Reviewing a minibinder against PTS sugar transporter subunit IIB

The target is PTS sugar transporter subunit IIB from Entomospira.

Target sequence: MLRILLTCSGGMSSAMVVNALIKEGKNRGLEIESKAVGTADVAKELDSSKWDGILVAPQVRHMLDGLRPTAESHGVPIVAIKPQAYSPLGAKFLMEHLKEMNLID

Starting binder: MSEEARRRARELLEEFRADILRAYPDIDDEERLALEEFLDGLEADFEHEVERQGRSADEVLAQLEAFMEEWRAWVREEERRR

Folding the sequences together gives this model.
């Protein structure tokens, strides 16, 4: 089970990306648990649950530097995802991000 | 938020839809539906950033344009690698 937190501005676009990531994991025989939260909720999520990685949606890419100290203090890798990964058709690019984060082979 | 800003956001997302469909010409009906829901979500995200988070509409539009341009650059790179 791999737990991936997506941080976003909120809204339906992030839900579609989360669903695509979970589906792609299933297609590869990997169980992925994921959800999207606003950037203000990231610290709370890291305090209350164990997360393996954080993906930063393009709309809130400008928040990455502010979130990085919090992620590092919990030992959780955090990256901004590439635009082509942020769509219902881009789940394989999300998996490439996870590989680059050393979370999958 | 002004009607002009809302109209501009919709225009950008229509351009993005066209770019995506050009890059994925073999998209099936289920994928097409997911793409449409995703694009509706991007429009809602824009409205949320401006109306609920108080960001400048011009700033959020520029962010959307930059996102689309990075995507287009990626498509050109992929075509070169083939």
């Amino acid at each position: 089970m791999l737990r991936i937190l997506l941080t976003c501005s909120g809204g339906m676009s992030s839900a579609m990306v989360v669903n695509a990531l979970i589906k792609e994991g299933k297609n590869r025989g990997l169980e992925i648990e994921s959800k999207a939260v606003g950037t203000a909720d990231v610290a709370k999520e890291l305090d209350s649950s164990k997360w393996d990685g954080i993906l930063v949606a393009p709309q809130v890419r400008h928040m990455l530097d502010g979130l990085r100290p919090t992620a590092e203090s919990h030992g959780v890798p955090i990256v901004a995802i590439k635009p082509q990964a942020y769509s219902p058709l881009g789940a394989k690019f999300l998996m490439e991000h996870l590989k680059e984060m050393n979370l999958i082979d | 938020m002004s009607e002009e800003a809302r109209r501009r956001a919709r225009e950008l997302l229509e351009e993005f839809r066209a770019d995506i469909l050009r890059a994925y010409p073999d998209i099936d009906d289920e994928e097409r539906l997911a793409l449409e829901e995703f694009l509706d979500g991007l429009e809602a995200d824009f409205e949320h950033e401006v109306e609920r988070q108080g960001r400048s509409a011009d700033e959020v539009l520029a962010q959307l344009e930059a996102f689309m341009e990075e995507w287009r650059a990626w498509v050109r790179e992929e075509e070169r690698r083939r």

All structures and outcomes here are computed predictions, with no measured affinities behind them.

Step 1 applies E37R+E59I+W71F+R81K to the starting binder and gives a large predicted gain, making this variant the reference. The binder's Phe71 covers target Pro83 and Gln84 as tryptophan did, Arg37 keeps the contact with target Met16, and binder His48 now reaches target Gly10. Positions 59 and 81 have no lasting target contact. The smaller ring may fit better, but these similar contacts do not single out a cause.

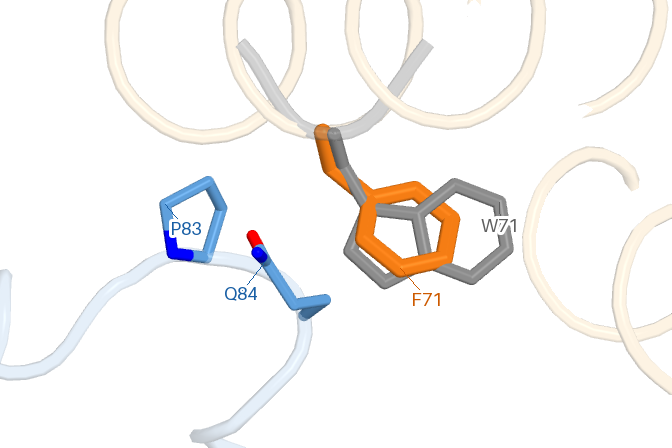
W71F beside target Pro83 and Gln84, with the old side chain gray, the new one orange and target residues blue. Dashes in these pictures mark polar contacts in a single prediction; some don't hold up in repeat predictions, and the text doesn't count them.

Step 2, G41A+F67Y, is predicted to strengthen binding, and both swaps carry forward. In the binder's second helix, Ala41 rests against target Met12 and Ser13, which glycine only grazed. In the third, Tyr67 keeps the ring's packing, adds target Gln59 and hydrogen bonds to the backbone of target Tyr86. Together these additions plausibly outweigh the contacts lost at binder Ala44, Asp45 and His48.

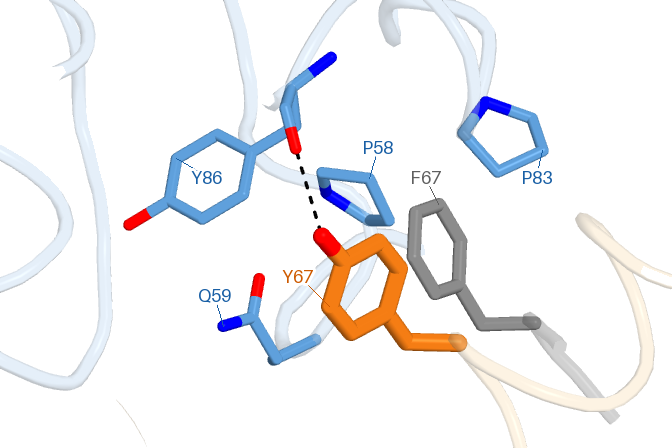
F67Y among target Pro58, Gln59, Pro83 and Tyr86.

In step 3, E15G+E51D+E70M, predicted affinity is higher, and the variant becomes the reference. Of these positions, only 70 steadily meets the target. Methionine gives up glutamate's salt bridge to target Arg61 and lies against that residue and Pro83, while binder Ala44 regains target Met12. A flexible nonpolar chain may suit this spot better than a charge, which is costly to strip of water.

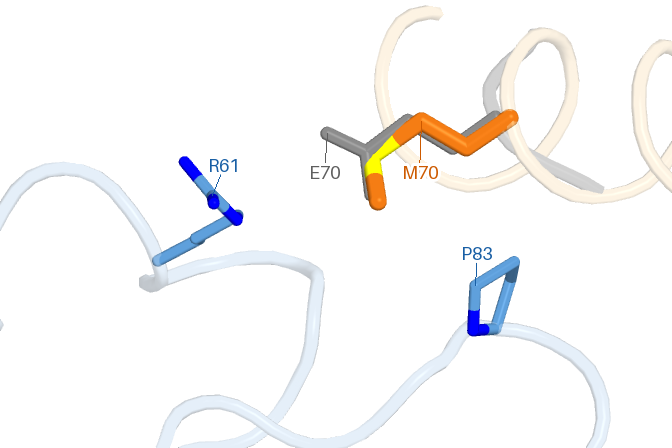
E70M beside target Arg61 and Pro83.

Step 4, R37Q+L42M+A44M+M70L, brings a predicted loss, so the reference stands. Binder Leu70 holds target Pro83 but loses Arg61, and Met42 only skims target Ser13. Positions 37 and 44 keep their partners, but binder Asp45 loses its hydrogen bond to target Gly11. Leucine's shorter reach and a disturbed second helix could both contribute.

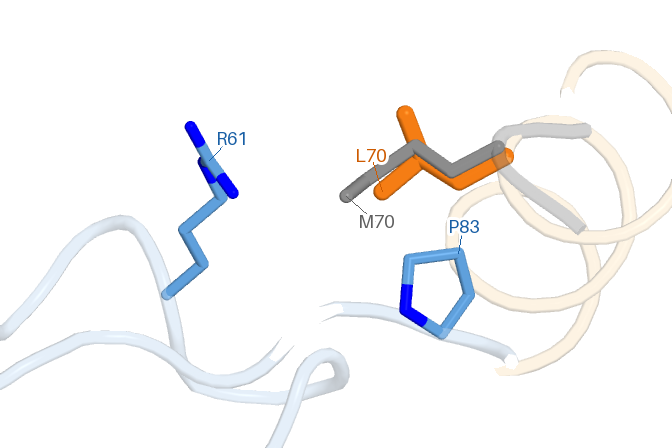
M70L beside target Arg61 and Pro83.

Step 5 tries Y24F+A34H+E49K+W74F, a large predicted loss that is discarded. No reliable bound arrangement emerges, so the new contacts are unknown. In the reference, binder Ala34 sits against target Pro88, where histidine may be too bulky, though the other swaps also alter interface residues.

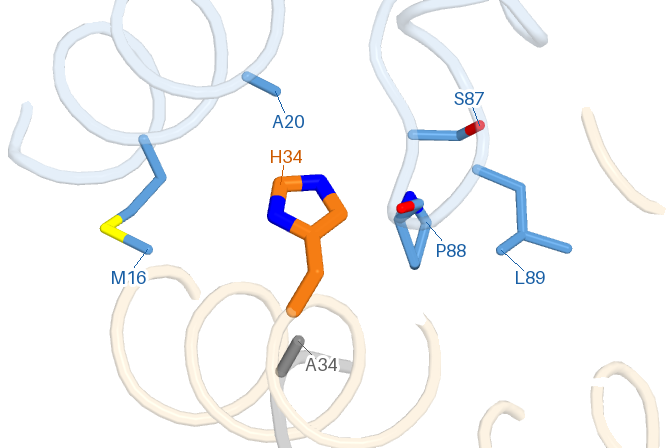
A34H near target Met16, Ser87, Pro88 and Leu89.

Step 6, E31K+Q63R+Y67M+F71L, is predicted to weaken binding greatly and is dropped. Binder Met67 and Leu71 touch the same target residues as the rings they replace, but the hydrogen bond to target Tyr86 disappears. Binder Arg63 gains one to target His62, apparently too little to compensate.

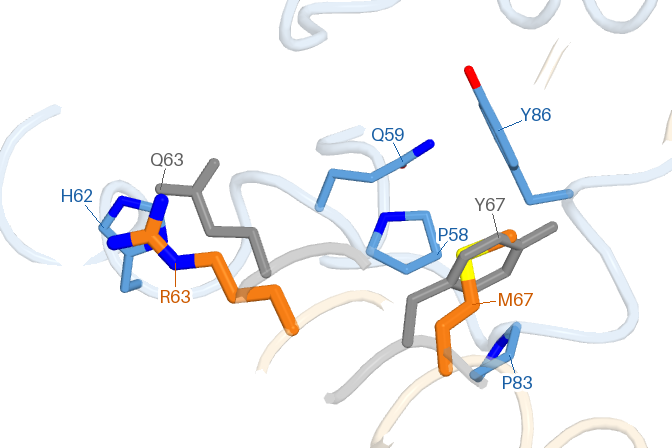
Y67M+Q63R with target Pro58, Gln59, His62, Pro83 and Tyr86.

With E31V+L35V+L42Y+Y67E in step 7, predicted affinity is far lower, and the reference stays. The binder cannot be placed with confidence. Its Glu67 would put a charge where a ring lay against target Pro58, Pro83 and Tyr86, a likely mismatch, although the second-helix swaps may share the blame.

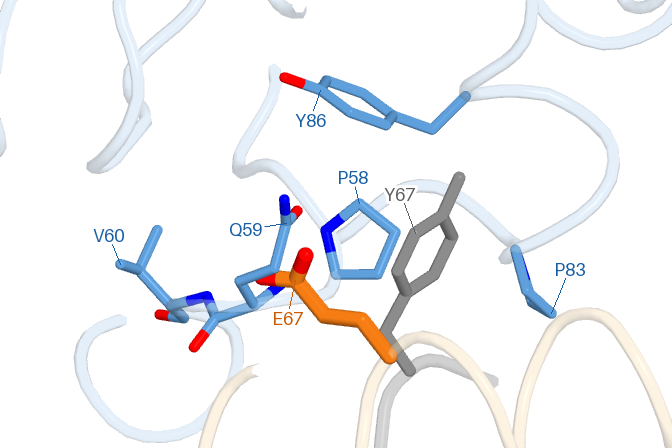
Y67E laid onto the reference pose, near target Pro58, Gln59, Pro83 and Tyr86.

Step 8, Y24S+E49L+Y67F, produces a large predicted loss and is not kept. Binder Phe67 preserves the packing but lacks the hydroxyl that bonds to target Tyr86. In the binder's loop, Ser24 scarcely reaches target Leu89, while Leu49 in the second helix still meets target Ser9. Losing either tyrosine could matter.

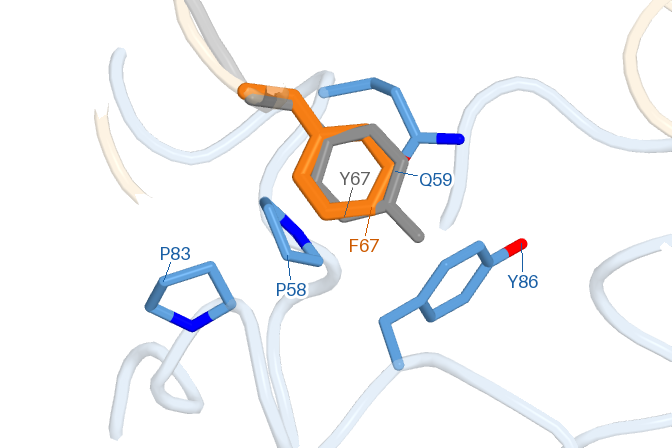
Y67F among target Pro58, Gln59, Pro83 and Tyr86.

Step 9, A18P+R37M+Y67F+M70E, is set aside with much lower predicted affinity. The salt bridge to target Arg61 returns, but the bond to target Tyr86 goes, and binder Met37 hardly touches target Met16. Away from the interface, Pro18 may also destabilize the binder's first helix.

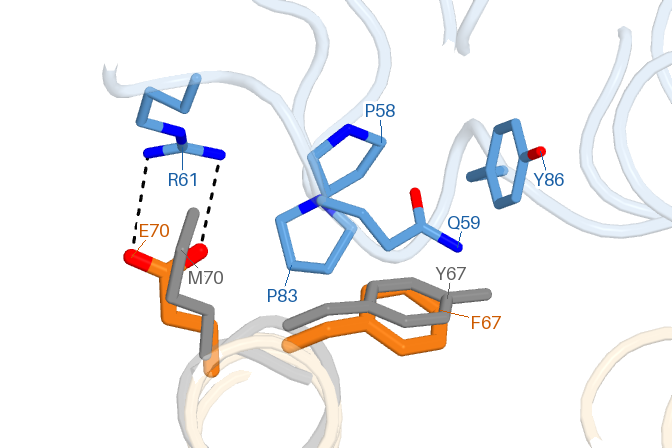
Y67F+M70E with target Pro58, Arg61, Pro83 and Tyr86.

Step 10 combines L35Y+F38A+D45S+Q53E for a large predicted loss, leaving the reference unchanged. The modelled complex is too uncertain to read. In the reference, binder Phe38 spans target Ser13, Met16, Val17 and Tyr86 through Pro88, and binder Asp45 hydrogen bonds to the backbone of target Gly11, Met12 and Ser13. Shortening both probably removes central anchors.

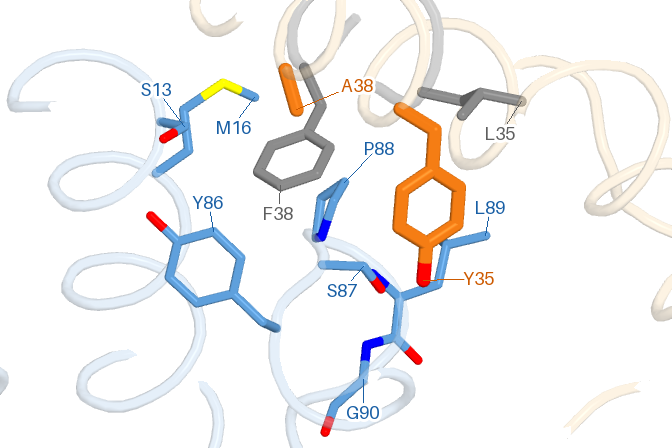
F38A+L35Y laid onto the reference pose, near target Ser13, Met16, Tyr86 and Pro88.

Step 11, I27R+R37M+A41E+D45S, is predicted to weaken binding sharply and is dropped. Without a dependable pose, the explanation is tentative. Serine is unlikely to match binder Asp45's carboxylate in accepting backbone hydrogen bonds, and binder Glu41 may crowd target Met12 and Ser13.

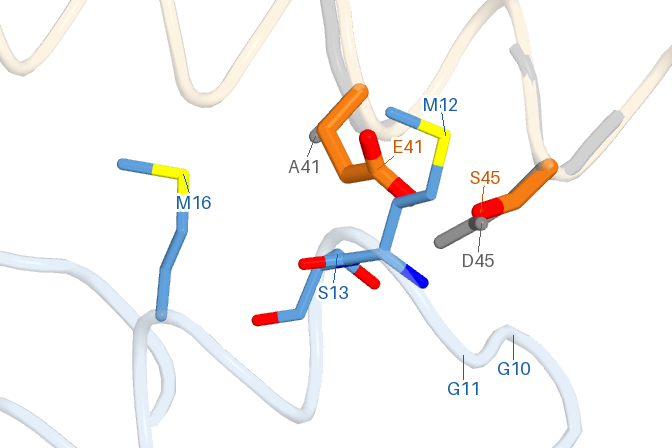
D45S+A41E laid onto the reference pose, near target Gly10, Gly11, Met12 and Ser13.

For step 12, E31R+L35K+A41P, the predicted loss is large, and nothing carries forward. The variant's placement is unresolved. Proline lacks the backbone hydrogen a helix needs, so binder Pro41 may distort the stretch facing target Met12 and Ser13. The new positive charges near target Pro88 and Leu89 could also hurt.

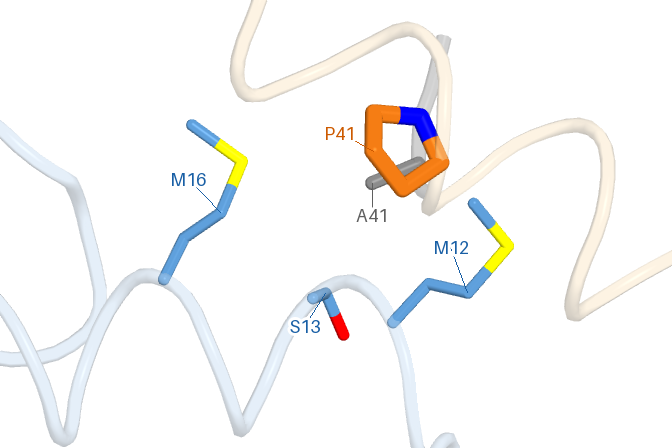
A41P laid onto the reference pose, near target Met12, Ser13 and Met16.

Step 13, Y24F+E31I, has far lower predicted affinity and is rejected. Binder Ile31 still touches target Leu89, but Phe24 loses that contact, and binder Ala34, Arg37 and Ala44 lose theirs. The binder seems to shift, though the contacts do not show which swap is responsible.

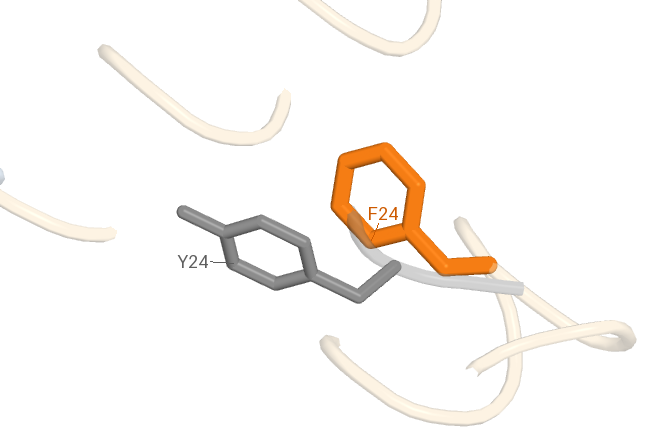
Y24F with the old binder laid onto the new pose and no target residue close enough to draw.

In step 14, R37K+F38M+Y67E is predicted to weaken binding greatly, so the reference holds. No trustworthy complex results. Lysine preserves the charge at binder position 37, so the likelier cause is removal of the rings at 38 and 67, which both lay against target Tyr86.

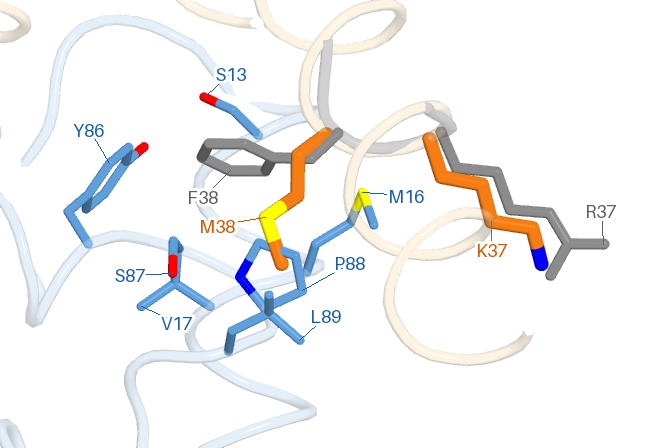
F38M+R37K laid onto the reference pose, near target Met16, Val17, Tyr86 and Pro88.

Step 15, E31K+F38Y+E49N+F71A, yields a large predicted loss and is discarded. Its binding geometry is uncertain. The hydroxyl of binder Tyr38 may lack room or a partner near target Met16 and Val17, while Ala71 would leave target Pro83 and Gln84 less covered.

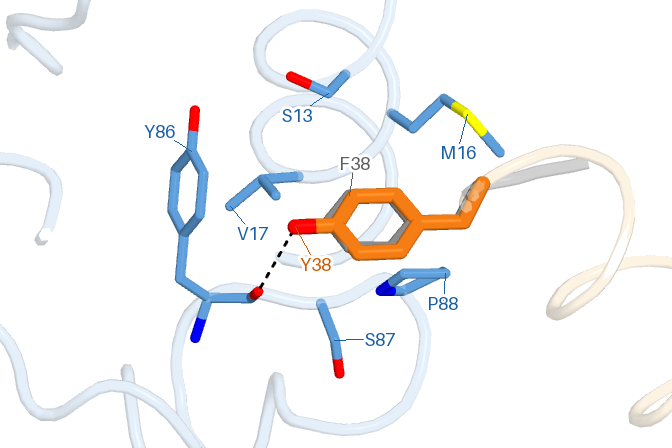
F38Y among target Ser13, Met16, Val17, Tyr86 and Pro88.

Step 16 introduces Y24F+F38R+A41S+L42W, which lowers predicted affinity steeply and is not adopted. There is no settled pose to inspect. Binder Arg38 would bury a charge in a largely nonpolar site, and Trp42 may be too large beside target Ser13.

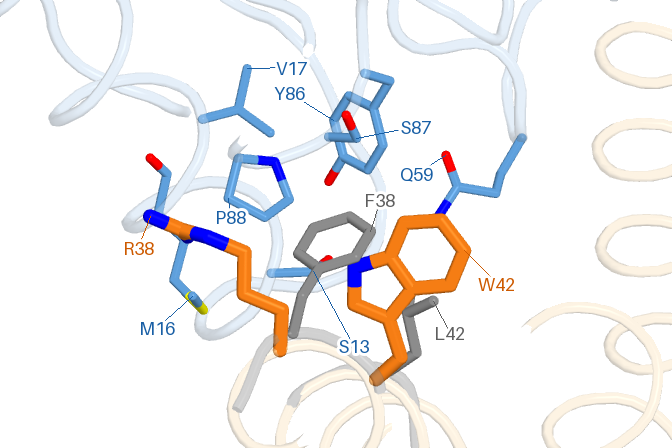
F38R+L42W laid onto the reference pose, near target Ser13, Met16, Val17 and Tyr86.

Step 17, L35S+R55F+Y67E, is a large predicted loss, and the reference remains. Binder Glu67 hydrogen bonds to the backbone of target Gln59 but abandons Pro58, Pro83 and Tyr86. Binder Ser35 meets target Pro88, and Phe55 has no lasting contact. The missing aromatic packing is the most plausible cause, though it is not isolated.

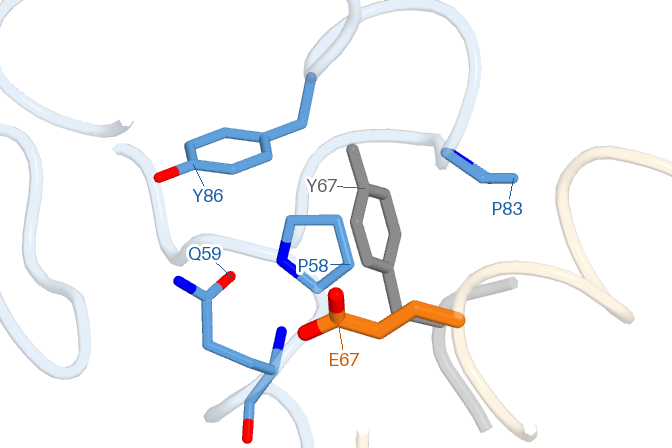
Y67E among target Pro58, Gln59, Pro83 and Tyr86.

Step 18, A41G+Y67F+M70E+F71W, is predicted to weaken binding greatly and is dropped. Restoring these starting residues loosens the packing against target Met12 and Ser13 and removes the bond to target Tyr86, while salt bridges form with target Arg61 and Lys23. This suggests that these binder positions, as a group, account for much of the earlier improvement.

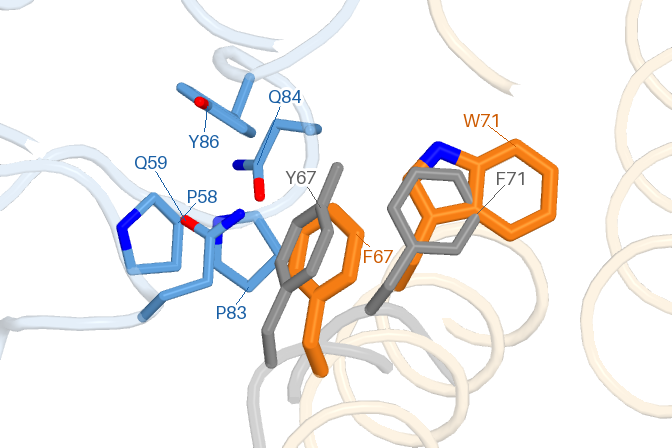
Y67F+F71W with target Pro58, Gln59, Pro83, Gln84 and Tyr86.

The best design is the reference from step 3, carrying E15G+E37R+G41A+E51D+E59I+F67Y+E70M+W71F+R81K. Its interface is confidently modelled, and its predicted affinity is far higher than the starting binder's.

Final sequence: MSEEARRRARELLEGFRADILRAYPDIDDEERLALERFLDALEADFEHEVDRQGRSADIVLAQLEAYMEMFRAWVREEERKR

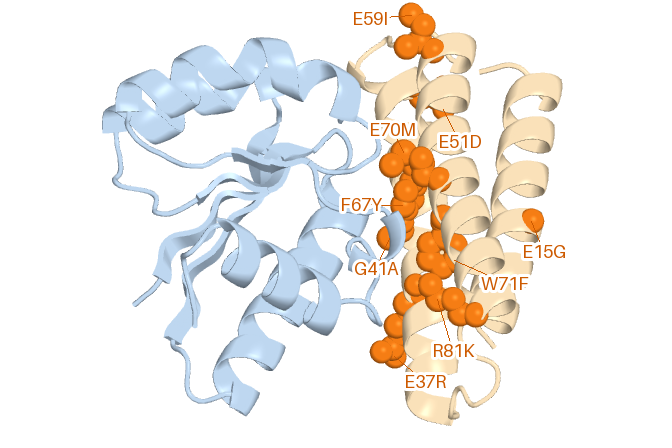
The final complex, with the target pale blue, the binder pale orange and side chains that differ from the start as orange spheres.

The predictions favor a binder whose second helix sets Phe38 between target Met16, Val17 and Pro88, offers Asp45 to the backbone of target Gly11 through Ser13, and fits a small Ala41 beside them. On the third helix they favor Tyr67, for ring packing and a hydrogen bond to target Tyr86, with flexible, nonpolar Met70 and aromatic Phe71 around target Pro83. Binder Tyr24 and Glu31 are worth keeping beside target Leu89. Because every step combines swaps, these individual preferences remain inferences. The predictions argue against shrinking or charging the aromatic anchors, shortening binder Asp45, putting proline into the helices, and trading close packing for salt bridges.